Nanobody substitutions against a MIP18 family-like protein

The target was a bacterial MIP18 family-like domain-containing protein, with the sequence: MKLREKIIQRLKEVIDPETLVDVVSMGLIKNLNVTEEGNVSLEFQPSSSVCPLALPLALDIENALKTLSEIRDLSVTIRDHQMAVELNRYLKKERE

The starting nanobody, numbered sequentially like the target, was: EVQLVESGGGLVQAGGSLRLSCVASGIDVRTATLAWYRQPPGNERDWVATIVFEFLFYADSVKGRFTVSRDNAKNTLYLQMNSLEPEDTATYYCWDRETDIWGQGTLVTVSS

Folding the sequences together gives this model.
Amino acid sequence: MKLREKIIQRLKEVIDPETLVDVVSMGLIKNLNVTEEGNVSLEFQPSSSVCPLALPLALDIENALKTLSEIRDLSVTIRDHQMAVELNRYLKKERE
Amino acid sequence: EVQLVESGGGLVQAGGSLRLSCVASGIDVRTATLAWYRQPPGNERDWVATIVFEFLFYADSVKGRFTVSRDNAKNTLYLQMNSLEPEDTATYYCWDRETDIWGQGTLVTVSS
Repeated sequence: MKLREKIIQRLKEVIDPETLVDVVSMGLIKNLNVTEEGNVSLEFQPSSSVCPLALPLALDIENALKTLSEIRDLSVTIRDHQMAVELNRYLKKERE
Repeated sequence: EVQLVESGGGLVQAGGSLRLSCVASGIDVRTATLAWYRQPPGNERDWVATIVFEFLFYADSVKGRFTVSRDNAKNTLYLQMNSLEPEDTATYYCWDRETDIWGQGTLVTVSS
């Protein structure tokens, strides 16, 4: 199985506890890029621009993908949220 | 075992204040994603407020009147409710996102 396919399958296991639907089926994963070297980037688009659970769900996505040893570098970015700048700063700090 | 126990509900006149407590065990309120919900009599459960690390979110209906805070030493989440209105009458619940555990609820009745 290719790394991109493994990523998608792993993300289908990440469930939004409010909807009980996985983040892939909800259409929340945007712009997934996977390089041959194992560098992975994606954008997470919350269901609303004011979603209070955007950061916890972004962390769930990050933690789920960290279980894939083939990923060398991972970047998850929250998009289209009124607090995107602040929340992405927090995500960047957690990676350090 | 994870438990959430709400307290502090009661009868209060409009314009009054109450502070609700949610005592947690089995999770650490410093890092947990916790929320307050309320269920008015005969209605569905409505979101009130959420705390995620240092970020606070409030429903429009309670902004400026309700404040969420933590007491890490007591592992307790608080909801300070000011300028209470009859529409705030409900059973108030504490919820932990990670475990999907709810407390038993505490009843708040606001009379005019």

All structures and binding outcomes below were computed from models of the complex, and none was measured.

The first variant changed R to N at position 97, in the binder's CDR3, and was predicted to associate far less readily than the starting design. R97 had lain against target P17, L53 and P56 and formed a salt bridge with D60. With asparagine, no reliable binding pose emerged. This short, neutral side chain probably could not both cover the nonpolar patch and reach the aspartate. The starting design remained the incumbent, the best design so far.

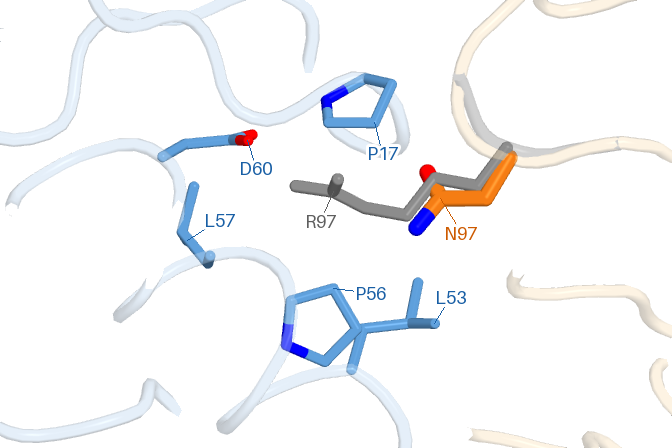
R to N at position 97, overlaid on the earlier pose near target P17, L53, P56 and D60, with the old side chain gray, the new one orange and target residues blue. Only one of the repeated predictions is pictured each time, with dashes for its possible hydrogen bonds; the text follows the consensus of the predictions, so the two can differ.

Two substitutions in CDR2, T to D at position 50 and F to P at position 53, were together expected to weaken the complex greatly. Binder T50 had touched target P52, and binder F53 had met target L55, L59 and Y90. The variant could not be placed with confidence and was dropped. Aspartate brings charge to a nonpolar contact, while proline removes an aromatic ring and constrains the loop, so either could have been responsible.

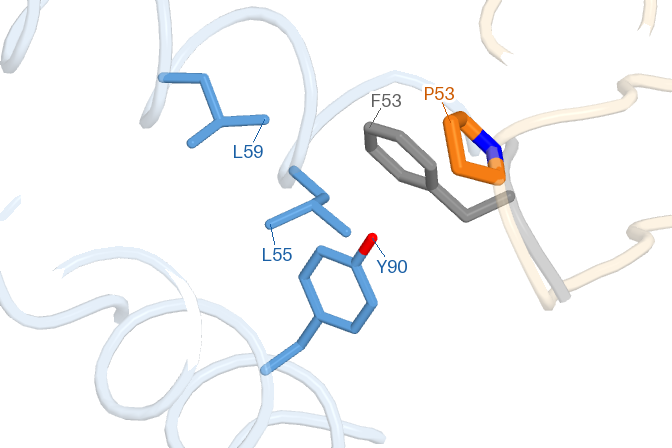
F to P at position 53, overlaid on the earlier pose near target L55, L59 and Y90.

T to S at position 50, made alone, probably impaired binding severely. Serine keeps the hydroxyl of threonine and lacks only its methyl group, yet the model no longer settled on a pose. That methyl may have filled space against target P52 or steadied the binder's strand, although one small contact hardly explains so large a loss. Threonine stayed.

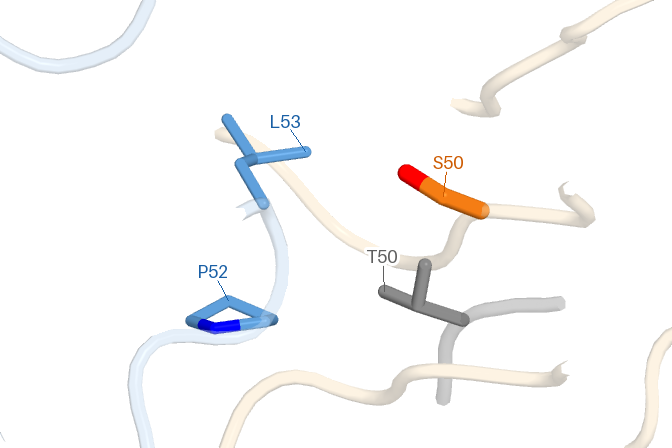
T to S at position 50, beside target P52 and L53.

With V to Y at position 52, in CDR2, the predicted affinity improved. Valine had rested against target L55 and P56. Tyrosine kept those contacts, extended to target P52 and formed a hydrogen bond with that residue's backbone. A broad ring with a polar tip seems to suit this site, where nonpolar side chains surround an accessible backbone group. Although neighboring binder F53 lost touch with target L59, the variant became the incumbent.

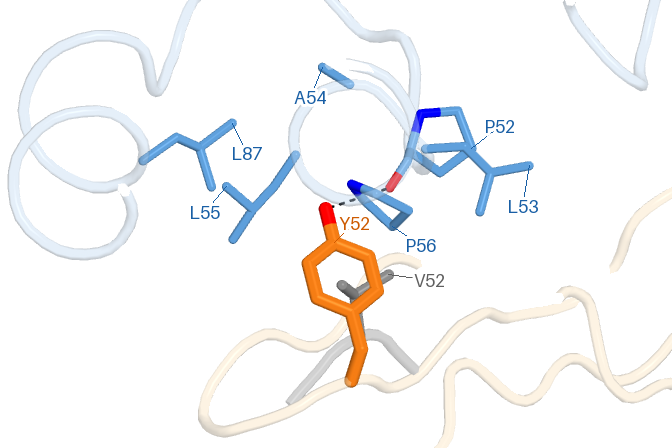
V to Y at position 52, among target P52, L53, A54, L55 and P56.

The next variant combined T to P at position 33, in CDR1, with W to L at position 95, in CDR3. In the model it associated much less readily than the incumbent. Binder T33 had contacted target P56, and binder W95 had covered target L53. No dependable pose remained, and neither change was kept. Proline may have distorted the backbone, or leucine may have left a gap where the larger indole had been.

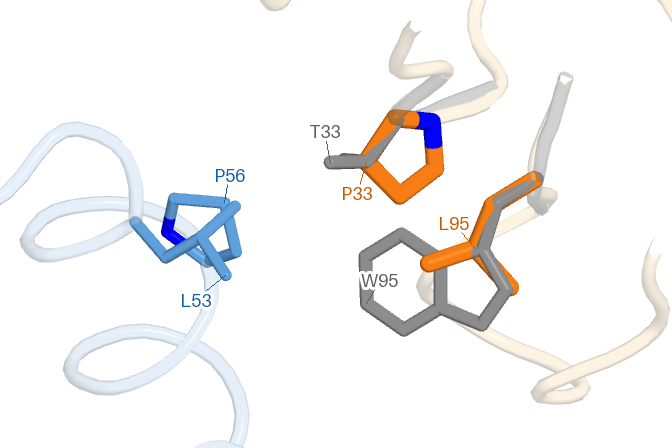
T to P at position 33 and W to L at position 95, overlaid on the earlier pose near target L53 and P56.

On its own, T to K at position 33 was expected to destabilize the complex considerably. The close fit of threonine against target P56 gave way to an uncertain pose. Lysine is long and charged, and a proline ring offers nothing to compensate that charge, which suggests a site better suited to a compact, neutral residue. The incumbent stood.

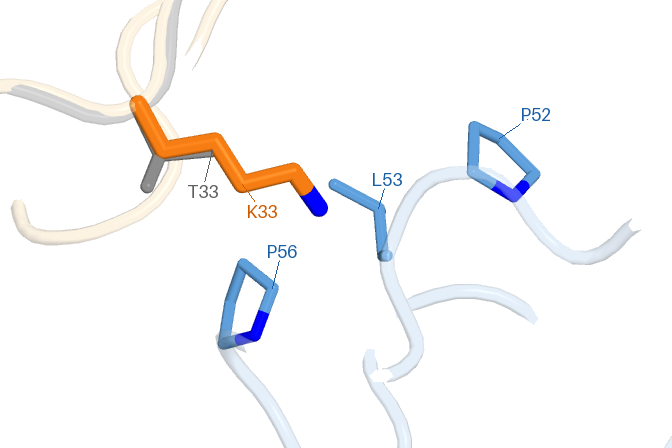
T to K at position 33, overlaid on the earlier pose near target P52, L53 and P56.

Y to W at position 52, together with R to M at position 97, probably did great harm to binding. Tryptophan replaced the hydroxyl that had bonded to the backbone of target P52 with a bulkier ring system. Methionine kept some of arginine's length but could not form the salt bridge with target D60. The discarded variant had no convincing pose, and the two effects could not be separated.

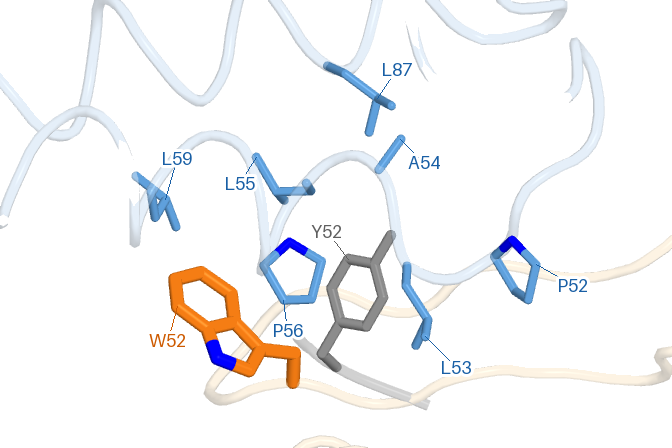
Y to W at position 52, near target P52, L55, P56 and L59.

For the variant with Y to F at position 52 and F to H at position 55, both in CDR2, the computed affinity declined sharply. Binder F55 had nestled among target L55, M83, E86, L87 and Y90, a largely nonpolar, helical surface for which histidine may be too polar. Phenylalanine at position 52 meanwhile kept the ring but could not make the hydrogen bond. Either change might explain the unresolved pose, and both were set aside.

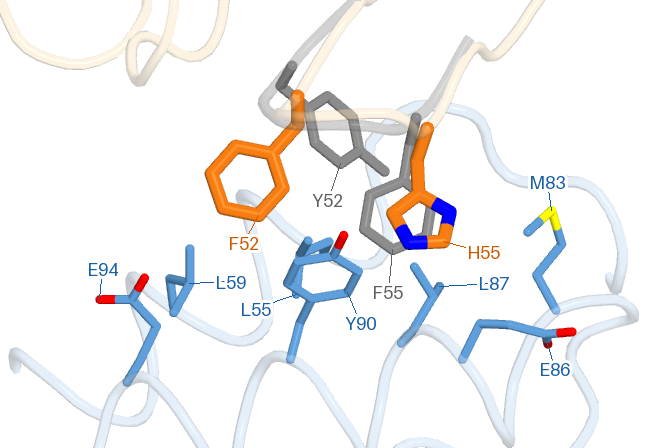
Y to F at position 52 and F to H at position 55, near target L55, M83, E86, L87 and Y90.

A variant carrying T to F at position 33 and F to M at position 57 was predicted to associate far less readily than the incumbent. Binder F57, in CDR2, had spanned target P52 and M83, and flexible methionine may have covered them less well. A phenyl ring at position 33 may also have crowded target P56. No trustworthy pose was found to distinguish these explanations, and the pair was rejected.

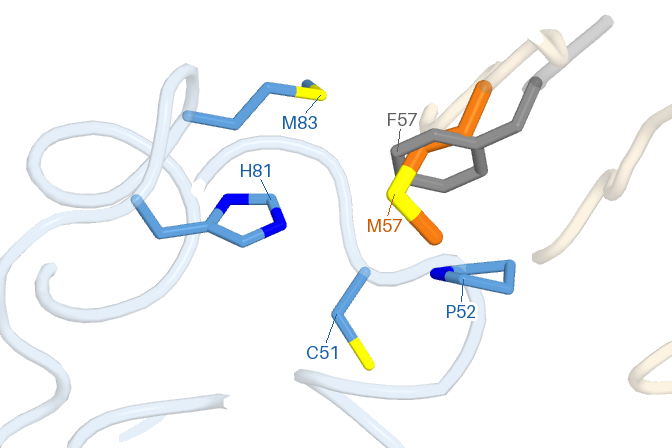
F to M at position 57, beside target C51, P52, H81 and M83.

R to V at position 97 was expected to weaken the complex markedly. Arginine's contacts with target L53, P56 and D60 gave way to an ill-defined pose. Valine is nonpolar where asparagine is polar, but both are short, so the shared problem was plausibly a lack of reach toward D60. Arginine stayed.

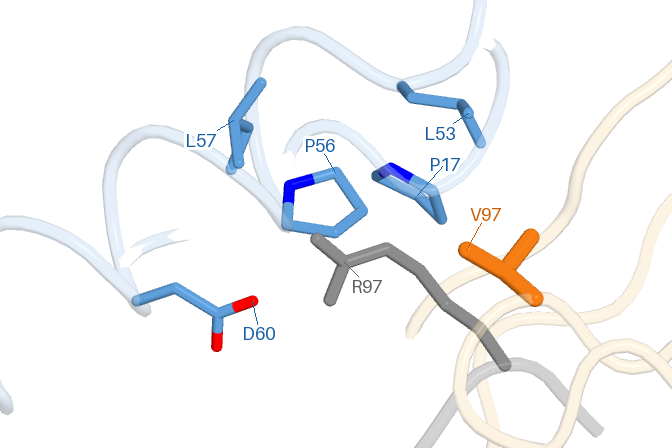
R to V at position 97, near target P17, L53, P56, L57 and D60.

Y to L at position 52, paired with R to I at position 97, probably impaired binding heavily. These aliphatic side chains could in principle suit the target's leucines and prolines, but they could supply neither the hydrogen bond to its P52 backbone nor the salt bridge to its D60. The model gave no secure placement, the blame could not be divided, and the incumbent was retained.

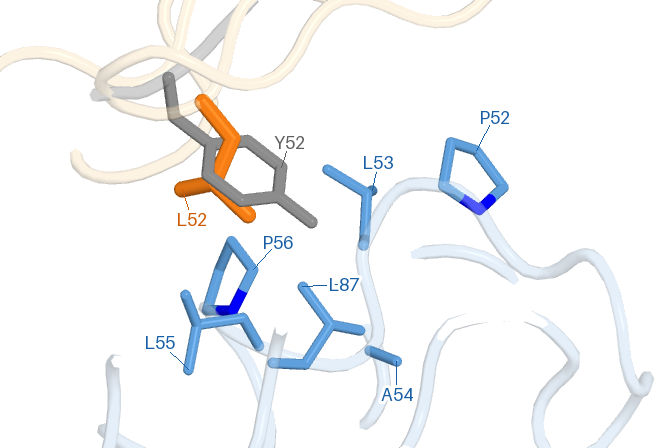
Y to L at position 52, overlaid on the earlier pose near target P52, L55 and P56.

With F to T at position 55, the predicted affinity fell steeply and the pose became unreliable. This single substitution showed how much the model depended on binder F55. Threonine is small and partly polar, and it presumably left much of the surface around target L55, M83, L87 and Y90 uncovered. Phenylalanine was kept.

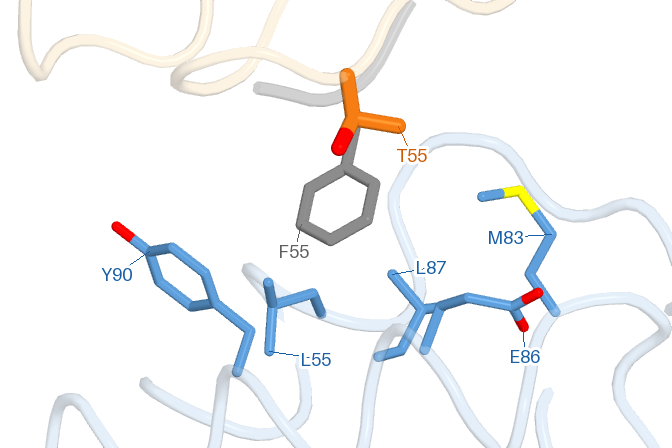
F to T at position 55, overlaid on the earlier pose near target L55, M83, E86, L87 and Y90.

The variant with Y to E at position 52 and F to V at position 55 associated much less readily in the model. Glutamate put a negative charge where tyrosine had met target P52, L55 and P56, and valine offered less surface to target M83 and L87. Two neighboring aromatic rings were lost at once, so the absence of a clear pose could not be traced to either. The variant was dropped.

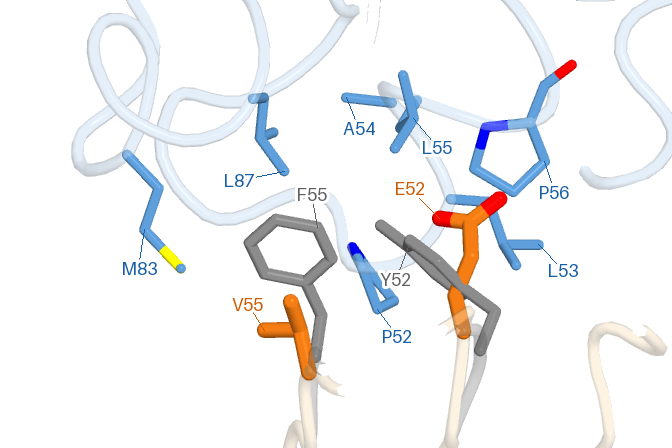
Y to E at position 52 and F to V at position 55, overlaid on the earlier pose near target P52, L55, P56, M83 and L87.

F to M at position 53 was expected to loosen the complex greatly. In the incumbent, binder F53 lay against target L55 and Y90, whereas the methionine variant had no well-defined pose and was not kept. Since methionine is also hydrophobic and similar in size, the flat, rigid shape of the ring may have been what mattered.

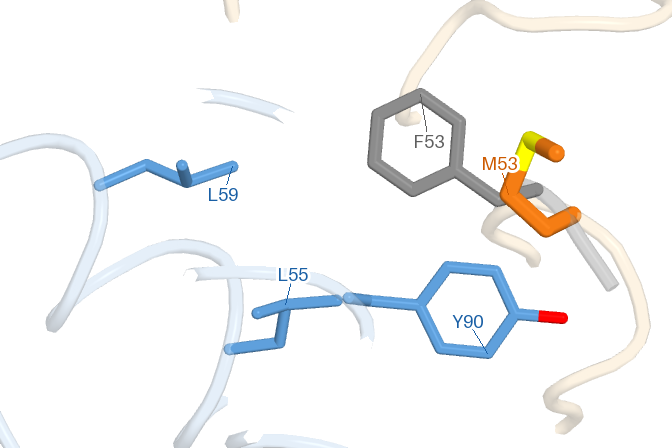
F to M at position 53, beside target L55, L59 and Y90.

Y to L at position 52, this time alone, probably caused a large loss of binding. It left the pose in doubt even with binder R97 intact. Leucine lacks both the ring that covered target P52, L55 and P56 and the hydroxyl that bonded to the backbone. The starting valine had supported a pose without either, so leucine's different branching may also have fitted poorly. Tyrosine stayed.

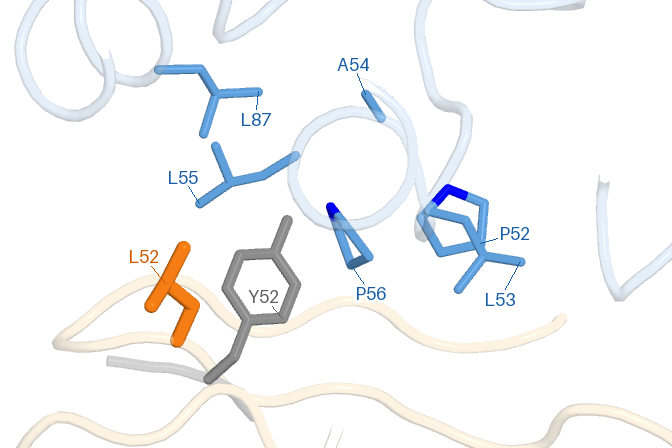
Y to L at position 52, among target P52, L53, A54, L55 and P56.

For F to L at position 55 with R to L at position 97, the modelled affinity declined greatly. One leucine offered a smaller surface to the patch around target M83, L87 and Y90, and the other had no polar group for target D60. Either could account for the lack of a credible pose, and neither was carried forward.

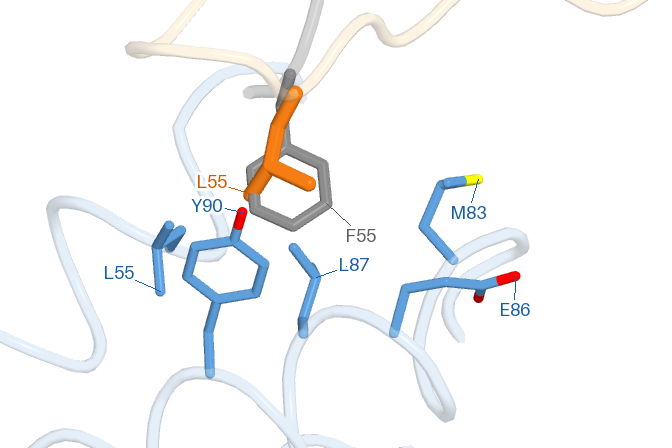
F to L at position 55, near target L55, M83, E86, L87 and Y90.

The variant with R to Y at position 97 was predicted to associate more readily than the incumbent. Arginine had touched target L53 and P56 and formed a salt bridge with D60. Tyrosine held L53 and P56, also contacted P17, and both lay against D60 and hydrogen bonded to it. A positive charge was therefore dispensable. What arginine and tyrosine share, unlike the other residues tried here, is a long reach ending in a hydrogen bond donor, and the ring probably fitted the nonpolar patch better. This variant became the incumbent.

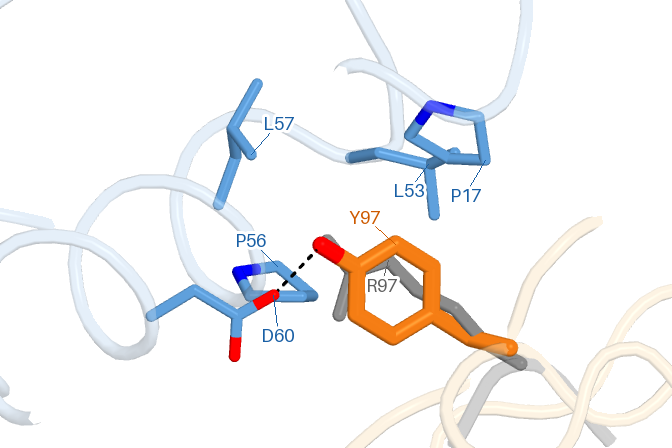
R to Y at position 97, among target P17, L53, P56, L57 and D60.

T to V at position 33, with D to R at position 100 in CDR3, was expected to strengthen the complex. Valine, shaped like threonine but wholly nonpolar, preserved the contact with target P56. Binder D100 had made no steady contact, whereas arginine reached target P17. Elsewhere, Y37 in the binder's framework gained a hydrogen bond to target E18. Reversing the charge at position 100 may have eased the approach to this acidic loop, but neither substitution was tested alone, so the credit belonged to the pair. Both were kept.

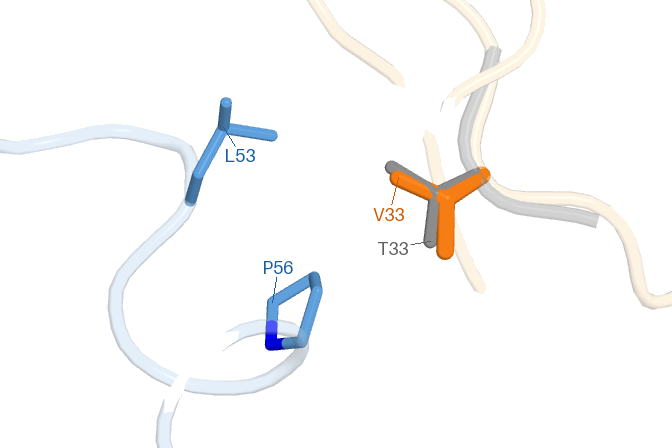
T to V at position 33, beside target L53 and P56.

That variant was the best overall. It carried V33, Y52, Y97 and R100, had a confidently modelled interface, and was predicted to bind far better than the starting design. Its sequence was: EVQLVESGGGLVQAGGSLRLSCVASGIDVRTAVLAWYRQPPGNERDWVATIYFEFLFYADSVKGRFTVSRDNAKNTLYLQMNSLEPEDTATYYCWDYETRIWGQGTLVTVSS

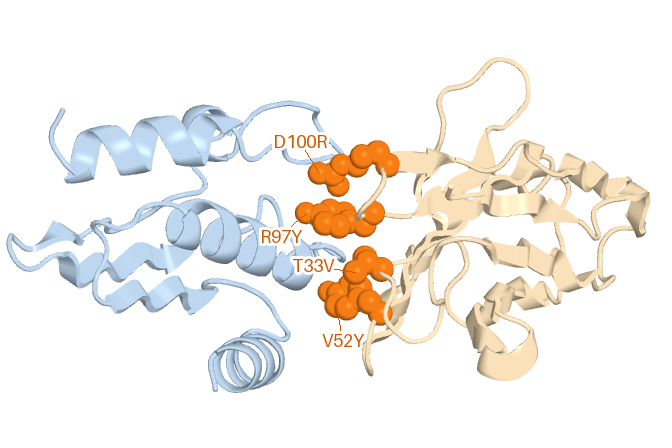
The whole final complex, with the target pale blue, the binder pale orange and the side chains that differ from the start shown as orange spheres.

For this target, the predictions favored aromatic side chains over a mostly nonpolar surface, secured by well-placed hydrogen bonds. Binder positions 52 and 97 did best with tyrosine, the first covering target P52, L55 and P56 and bonding to the P52 backbone, the second covering P17, L53 and P56 and bonding to D60. Phenylalanine was favored at binder positions 53 and 55, facing target L55 and Y90 and, from position 55, also M83, E86 and L87. Position 50 preferred threonine to serine, and position 33 suited a compact, neutral, branched residue, with valine and R100 supported only as a pair. Binder Y37, W47, F57 and W95 completed the interface, though none was varied alone. The predictions argued against short side chains at position 97, lysine at position 33, and trading the rings at positions 52, 53 and 55 for smaller or more flexible side chains, even hydrophobic ones.